User: The target is Endonuclease VII from unclassified Kyanoviridae.

Target sequence: MRVCNKCGETKEFKSFSPKGKRVDGSRKYSSHCKPCQAKVKKERYSPERKREKDLKSKYGITLNEYDDMLTRQNYKCAICGTDDTTFSNGKRFHVDHCHTTGKVRGLLCGKCNVALGHIGDNIDTLSRMINYLNDNHTDPLQTSGNY

Starting minibinder sequence: SKRRRLSMLERHFERAKRVKDRDRRRRMLEALGRNAIDLMAFPRLRRRAARLARETAEALAAQ

The two are predicted to dock like this:
């Protein structure tokens, strides 16, 4: 039996998380029972803190840096200028980074993010695709093909 | 969708209000205001977008 330091209730050791062993070989247990551990974790939860942790671990940027990119890009994709995030998960623009240097380049919609990923940052491939379209374009008035 | 865009702007506005650097907060609020005004063109969003535009203008005036 052990007293939880959070709720003050006396509970069996199974209600506490194991924390290894003491010098005398006896099992150590957490100071809070498992229900109280979950309550403390829930009370400390912050969507912004989780978002910033994810941004740092994946891209090495802060939430402030992400927000600055949004402001600079006028809440639009850095490539096509769309304001629509529906194609991706519908909530956010994707963070784009150079696969070689890890440097973040900007925020993209889902379509541009996928397209750029298929190209693999290869500028020569992009140039060849531009040439292919110019040489084989059948309707220059439907998009931005006018010269 | 335009509704999702408005929700993103609303979330960003809540963060922008807590920015301590005055020039950075001003730039964020100005961009939010412009984009909120643009969303007023959509009848289903007009009241929410107008509220956001008004709140950003009030926050700019107060700093």
């Amino acid at each position: 039996m052990r007293v939880c330091n959070k709720c003050g209730e006396t509970k069996e050791f199974k209600s506490f998380s194991p924390k290894g062993k003491r010098v005398d070989g006896s099992r150590k247990y957490s100071s809070h029972c498992k229900p109280c551990q979950a309550k403390v974790k829930k009370e400390r939860y912050s969507p912004e803190r989780k978002r910033e942790k994810d941004l740092k671990s994946k891209y090495g940027i802060t939430l402030n840096e992400y927000d600055d990119m949004l402001t600079r890009q006028n809440y639009k994709c850095a490539i096509c200028g769309t304001d629509d995030t529906t194609f991706s998960n519908g909530k956010r623009f994707h963070v784009d980074h150079c696969h070689t240097t890890g440097k973040v380049r900007g925020l993209l919609c889902g379509k541009c993010n996928v397209a750029l990923g298929h190209i693999g940052d290869n500028i020569d491939t992009l140039s060849r695709m531009i040439n292919y379209l110019n040489d084989n374009h059948t309707d220059p008035l439907q998009t931005s093909g006018n010269y | 969708s335009k509704r999702r865009r408005l929700s993103m702007l609303e979330r960003h506005f809540e963060r922008a209000k807590r920015v301590k650097d005055r020039d950075r907060r001003r730039r964020m609020l100005e961009a939010l205001g412009r984009n909120a005004i643009d969303l007023m063109a959509f009848p289903r969003l007009r009241r929410r977008a107008a509220r956001l535009a008004r709140e950003t203008a009030e926050a700019l005036a107060a700093q």

Expert: All structures and binding outcomes here are computed predictions, not measurements.

User: What does proline in place of the binder's Arg4 do?

Expert: Predicted binding is improved, and this design becomes the current lead. Arg4, early in helix 1, rests against target Gly90, while proline only grazes target Thr85, Thr86 and Gly90. These contacts don't explain the gain.

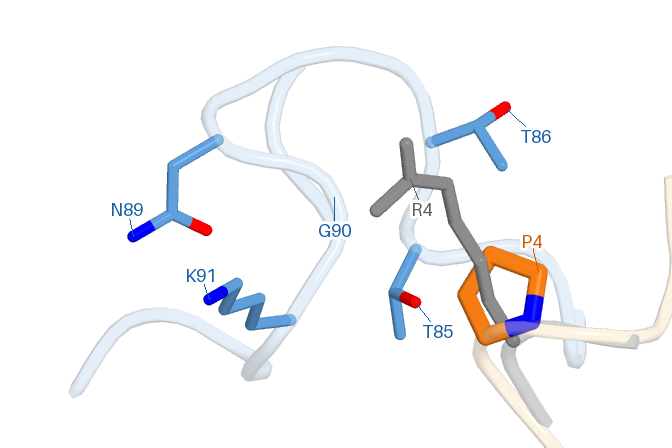
Proline (orange) in place of Arg4 (gray), with target residues including Thr85, Thr86 and Gly90 in blue. Dashes in these pictures mark polar contacts in a single prediction; the discussion ignores those that don't recur across predictions.

User: And asparagine in place of Arg15, also in helix 1?

Expert: The design is predicted to bind far worse, with no reliable placement on the target. Arg15 lies against target Glu48 and Leu63 and forms a salt bridge with Asp67. Asparagine probably lacks the reach and charge this acidic patch favors.

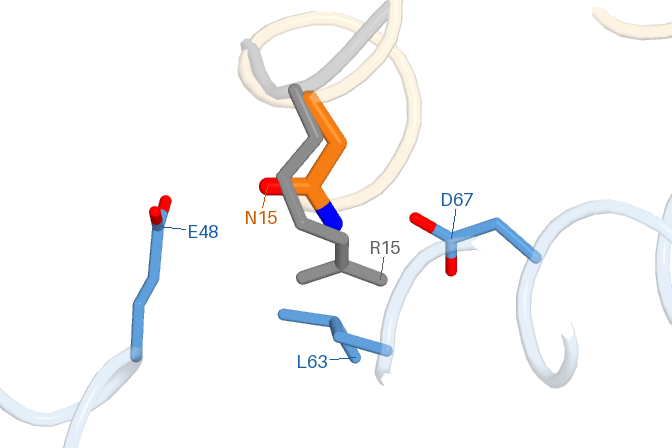
Asparagine in place of Arg15, overlaid on the earlier pose beside target Glu48, Leu63 and Asp67.

User: What about arginine in place of Leu9, glutamine in place of Arg18 and isoleucine in place of Arg24?

Expert: Predicted binding is greatly reduced, and the pose is uncertain. The binder gives up leucine packing against target Tyr75, salt bridges to target Glu48 and Asp68, and hydrogen bonds to Asn64. Any of these losses could matter.

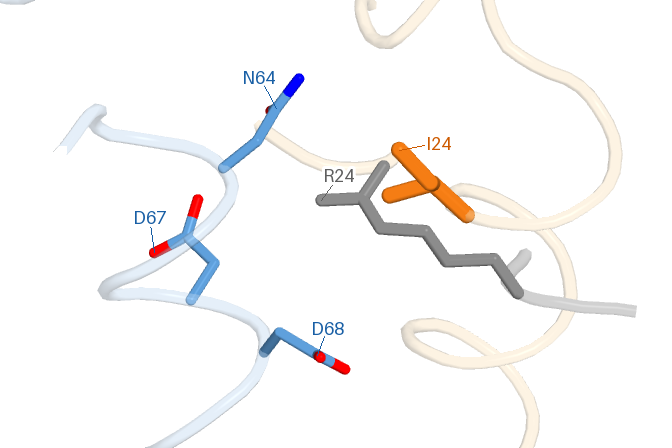
Isoleucine in place of Arg24, near target Asn64, Asp67 and Asp68.

User: How does threonine in place of Ala31, in binder helix 2, fare?

Expert: The modelled interaction gets stronger, making this the current lead. Alanine scarcely reaches target Thr71, Asn74 and Tyr75, whereas the larger threonine settles against them, apparently filling a gap.

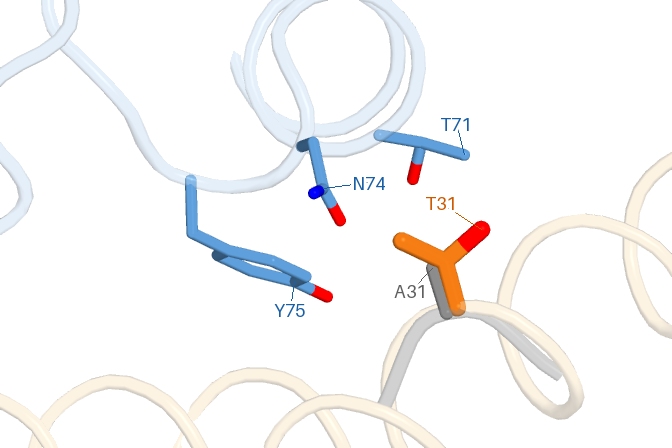
Threonine in place of Ala31, beside target Thr71, Asn74 and Tyr75.

User: What happens with valine in place of His12, threonine in place of Arg24 and arginine in place of Met28?

Expert: The combination is computed to be favorable and becomes the current lead. Valine keeps histidine's packing against target Asp67 and Tyr75, without the hydrogen bond to Tyr75. Binder Thr24 only brushes target Asp68, but Arg28 takes over the old arginine's role. Where methionine touched target Thr71, it hydrogen-bonds to Asn64 and forms salt bridges with Asp67 and Asp68.

Elsewhere, binder Arg15 gains a salt bridge to target Glu48, and binder Thr31 loses its packing against target Asn74. Better charge pairing may explain the gain, though no substitution is isolated.

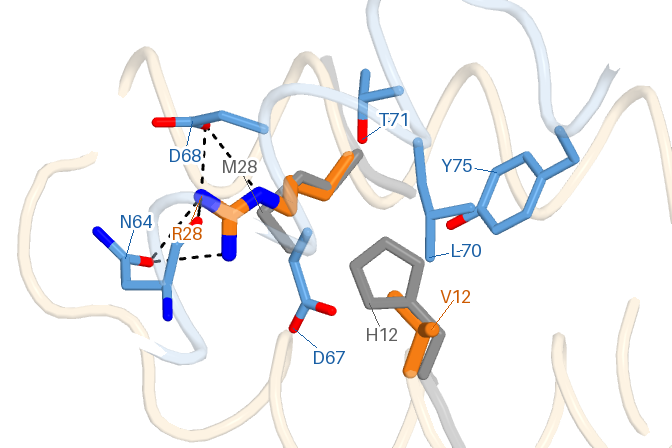
Arginine in place of Met28 and valine in place of His12, with target Asn64, Asp67, Asp68 and Tyr75.

User: And methionine in place of Arg28, by itself?

Expert: Predicted binding is sharply reduced, leaving no dependable pose. Methionine cannot supply arginine's salt bridges. Earlier leads tolerate it while carrying Arg24, which suggests that target Asn64 and Asp68 need an arginine from one position or the other.

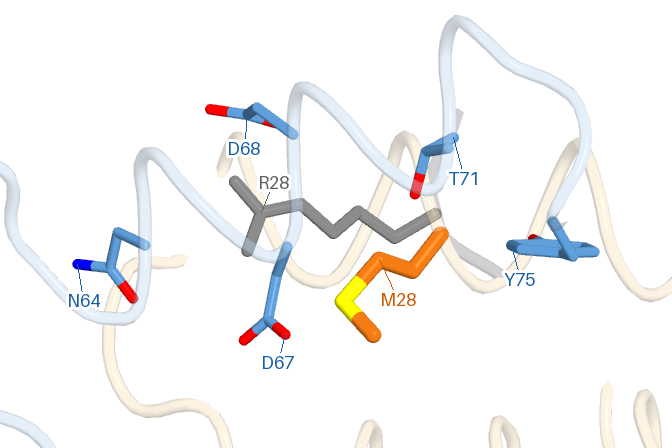
Methionine in place of Arg28, near target Asn64, Asp67 and Asp68.

User: What about arginine in place of Pro4, lysine in place of Arg5 and leucine in place of Val12?

Expert: This design is predicted to bind worse. Binder Arg4, like proline, only skims a target loop, and Leu12 adds contact with target Leu70. Lysine keeps Arg5's salt bridge to target Asp83 but loses its hydrogen bonds to the backbone of target Asn74 and Tyr75. That may contribute, as may the lost bridge from binder Arg15 to target Glu48.

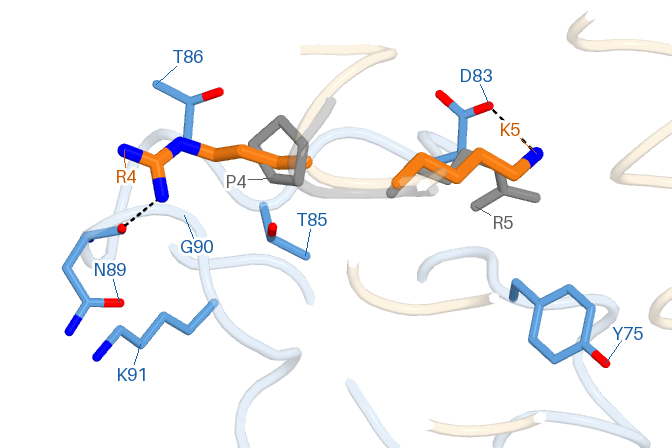
Lysine in place of Arg5 and arginine in place of Pro4, with target Tyr75, Asp83 and Gly90.

User: What does proline in place of Leu9 do?

Expert: The modelled interaction gets much weaker. Proline still meets target Tyr75 and adds Thr86 and Phe87, but the binder shifts, losing its Lys2 bridge to target Asp83 and its Arg5 contacts with Tyr75. Proline may distort helix 1.

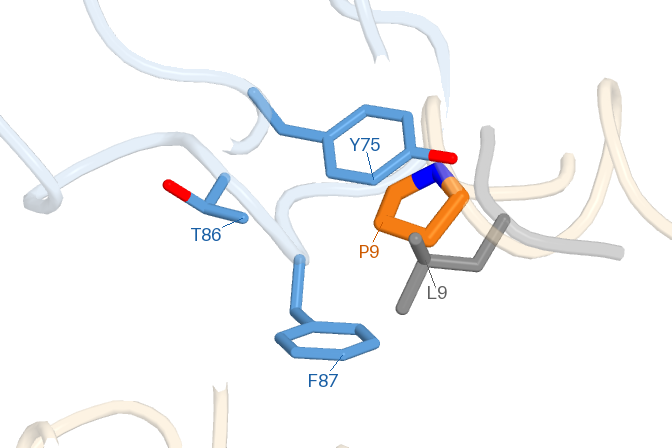
Proline in place of Leu9, beside target Tyr75, Thr86 and Phe87.

User: How about alanine in place of Arg5, glutamine in place of Met8 and glutamine in place of Arg27?

Expert: Together they are computed to be unfavorable. Alanine loses arginine's hydrogen bonds and salt bridge. Binder Met8 nestles against target Leu70, Tyr75 and Phe93, while the polar glutamine keeps only Leu70. Closer contact between binder Gln27 and target Thr71 apparently cannot compensate.

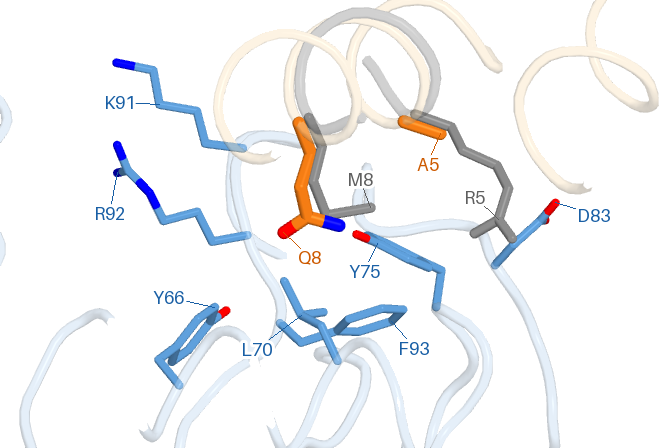
Glutamine in place of Met8 and alanine in place of Arg5, with target Leu70, Tyr75, Asp83 and Phe93.

User: And valine in place of Thr31?

Expert: Predicted binding is essentially unchanged, so the current lead keeps threonine. Both sit against target Thr71 and Tyr75, suggesting that their shared shape matters more than the hydroxyl.

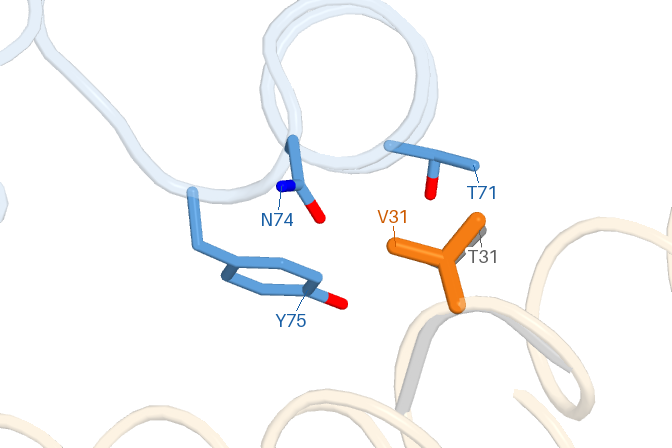
Valine in place of Thr31, beside target Thr71, Asn74 and Tyr75.

User: What follows from leucine in place of Arg15, serine in place of Arg27 and serine in place of Arg28?

Expert: The design is predicted to bind far worse, and no trustworthy complex emerges. Binder Arg27 hardly touches the target, so losing the other arginines' salt bridges to target Glu48, Asp67 and Asp68 is the likelier cause.

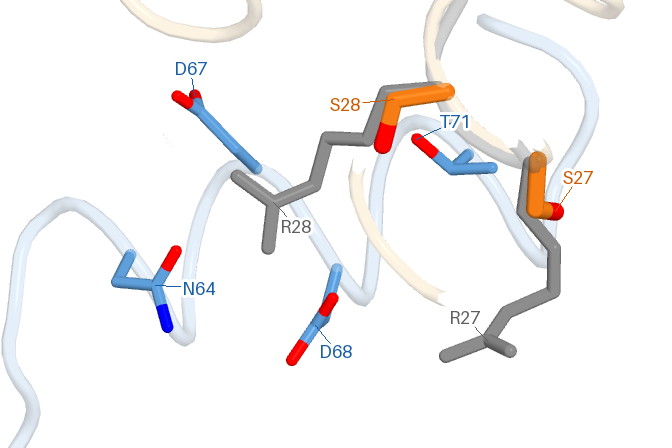
Serines in place of Arg27 and Arg28, overlaid on the earlier pose near target Asp67, Asp68 and Thr71.

User: What about tyrosine in place of Arg15?

Expert: It is computed to be strongly unfavorable, with the binder's position unresolved. Tyrosine is large but neutral, so bulk seemingly cannot replace charge pairing with target Glu48 and Asp67.

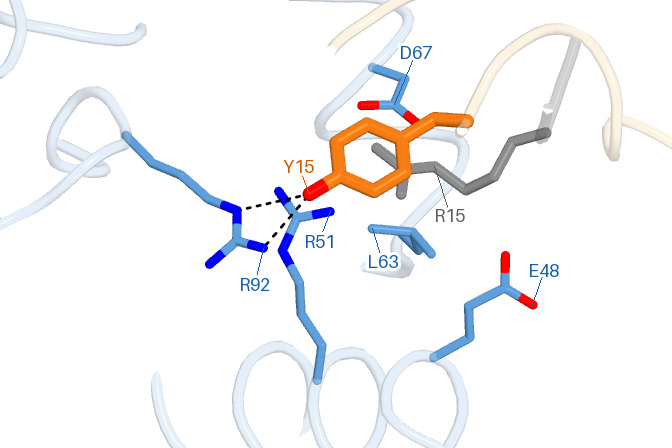
Tyrosine in place of Arg15, near target Glu48, Leu63 and Asp67.

User: And aspartate in place of Leu9, glutamine in place of Arg15 and histidine in place of Arg28?

Expert: Predicted binding is greatly reduced, without a credible pose. An acid replaces the leucine facing target Tyr75, and both arginines paired with target Asp67 disappear. The added negative character probably suits this acidic surface poorly.

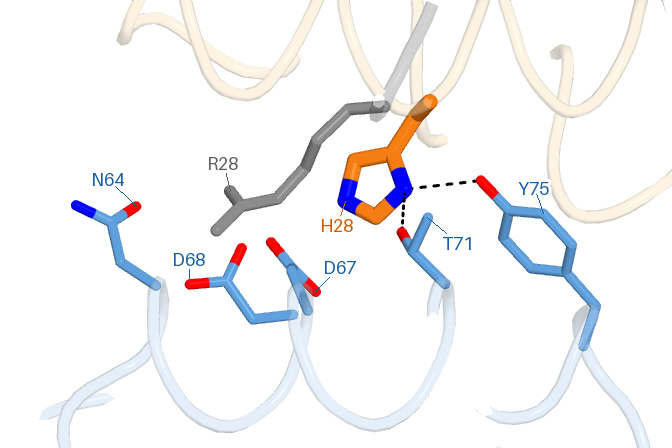
Histidine in place of Arg28, near target Asn64, Asp67 and Asp68.

User: How does tryptophan in place of Leu9 fare?

Expert: The modelled interaction gets far weaker. Tryptophan keeps leucine's contact with target Tyr75 and reaches Asp83, but the binder moves, its Lys2 losing the Asp83 bridge and its Arg5 leaving Tyr75. The ring may be too bulky here.

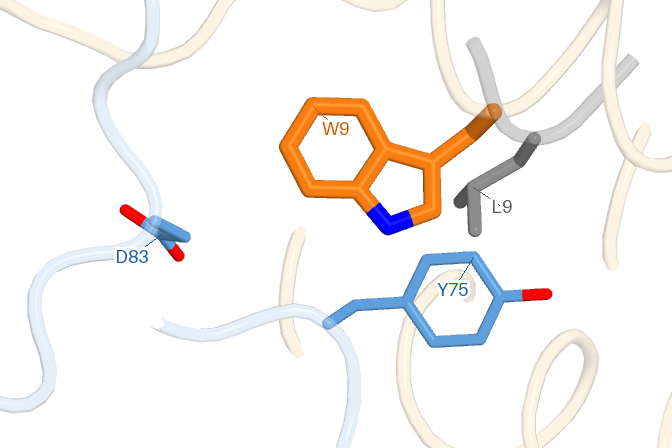
Tryptophan in place of Leu9, beside target Tyr75 and Asp83.

User: And isoleucine in place of Leu32, in binder helix 2?

Expert: Predicted binding is about the same, and the current lead stands. Either hydrophobic side chain leans on target Tyr75. A new contact between binder Arg28 and target Thr71 brings no evident benefit.

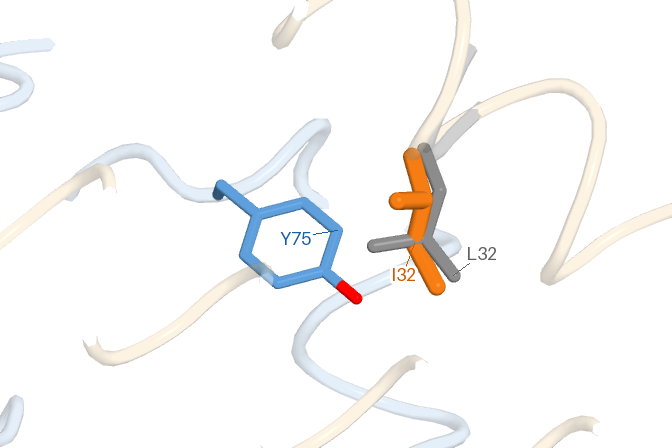
Isoleucine in place of Leu32, beside target Tyr75.

User: What does histidine in place of Arg15 do?

Expert: This design is predicted to bind worse. Histidine still touches target Glu48 and Leu63, adds Asn64 and hydrogen-bonds to Asp67, but forms neither of arginine's salt bridges. That hydrogen bond, plus a new bridge from binder Arg11 to target Asp67, may explain why it costs less than asparagine or tyrosine.

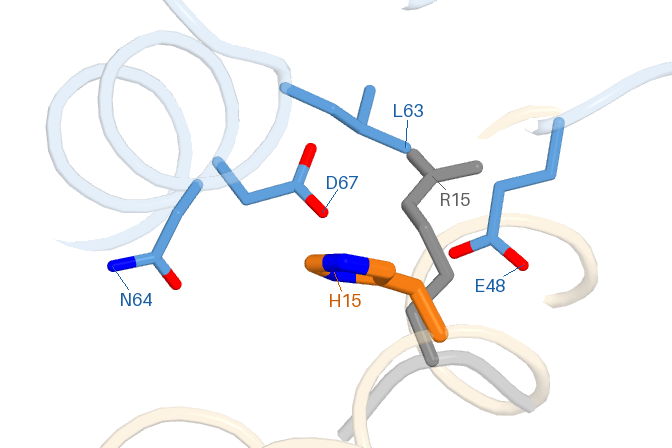
Histidine in place of Arg15, with target Glu48, Leu63, Asn64 and Asp67.

User: What about tryptophan in place of Leu9, histidine in place of Arg15 and aspartate in place of Thr31?

Expert: The set is computed to be highly unfavorable, with no convincing arrangement. The first two substitutions each hurt alone, and aspartate may add a penalty by putting charge where threonine meets target Thr71 and Tyr75.

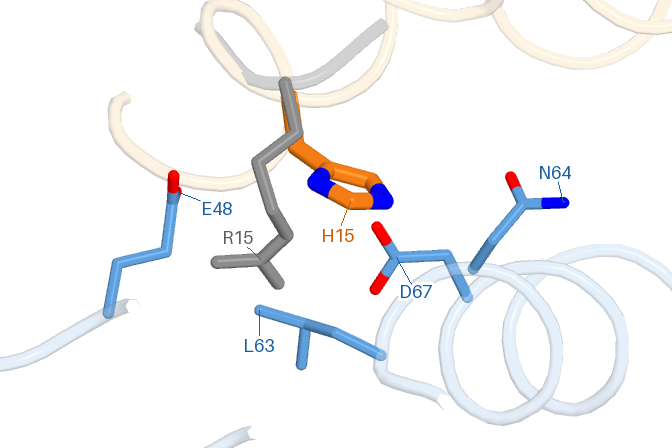
Histidine in place of Arg15, overlaid on the earlier pose near target Glu48 and Asp67.

User: And tyrosine in place of Leu9, leucine in place of Thr31 and tyrosine in place of Asn35?

Expert: Predicted binding is much reduced. Binder positions 9 and 31 keep their partners, while position 35 trades a hydrogen bond to target Asn74 for one to Asp83 and packing against Tyr75. The binder shifts and its Arg5 loses packing against Tyr75 and Asp83, perhaps crowded out by the larger side chains.

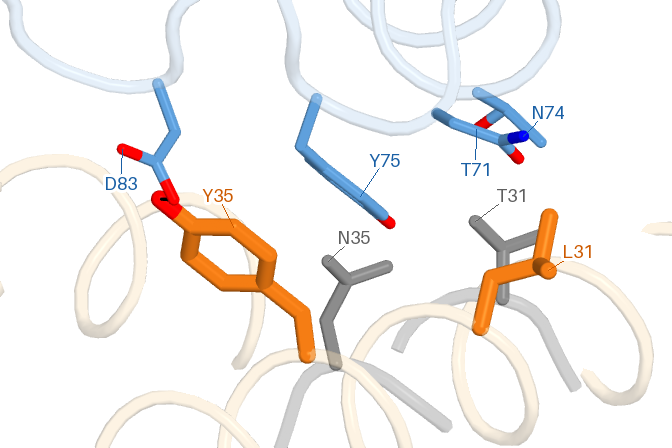
Leucine in place of Thr31 and tyrosine in place of Asn35, with target Thr71, Asn74, Tyr75 and Asp83.

User: How about histidine in place of Arg18, glycine in place of Leu32 and glutamate in place of Asn35?

Expert: The modelled interaction gets much weaker, and the binder cannot be placed reliably. The original residues supply a salt bridge to target Glu48, packing against Tyr75 and a hydrogen bond to Asn74, respectively. Glycine may also loosen helix 2, but these effects can't be separated.

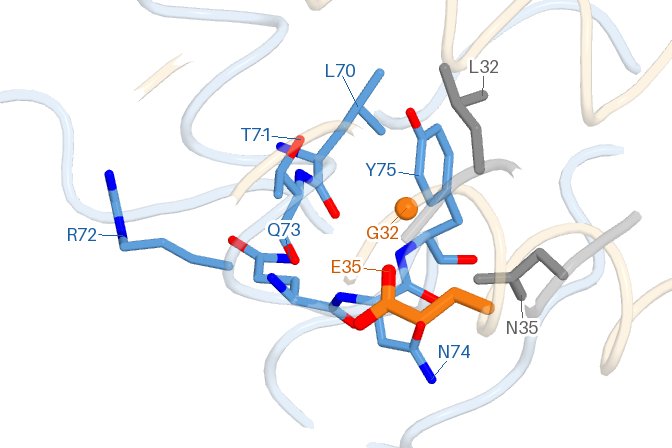
Glutamate in place of Asn35 and glycine in place of Leu32, overlaid on the earlier pose near target Asn74 and Tyr75.

User: Which design is best overall?

Expert: The current lead, which carries Pro4, Val12, Thr24, Arg28 and Thr31, is predicted to bind far better than the start, with a confidently modelled interface.

Final sequence: SKRPRLSMLERVFERAKRVKDRDTRRRRLETLGRNAIDLMAFPRLRRRAARLARETAEALAAQ

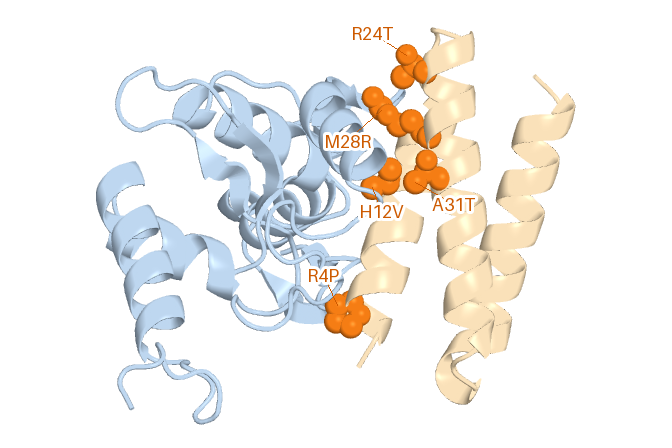
The whole final complex, with the target pale blue, the binder pale orange and the substituted side chains as orange spheres.

User: What does this target want from a binder?

Expert: The predictions favor arginines facing its acidic residues: binder Arg15 for target Glu48 and Asp67, and binder Arg28 for target Asp67, Asp68 and nearby Asn64. Single substitutions support both. Binder Lys2 and Arg5 pair with target Asp83, and binder Arg18 with target Glu48, though none is tested alone.

Around target Tyr75, they favor moderately sized, mostly hydrophobic side chains: the binder's Met8, Leu9 and Val12, threonine or valine at 31, and leucine or isoleucine at 32. They argue against neutralizing the key arginines, putting proline or tryptophan at 9, or enlarging several residues around target Tyr75 at once.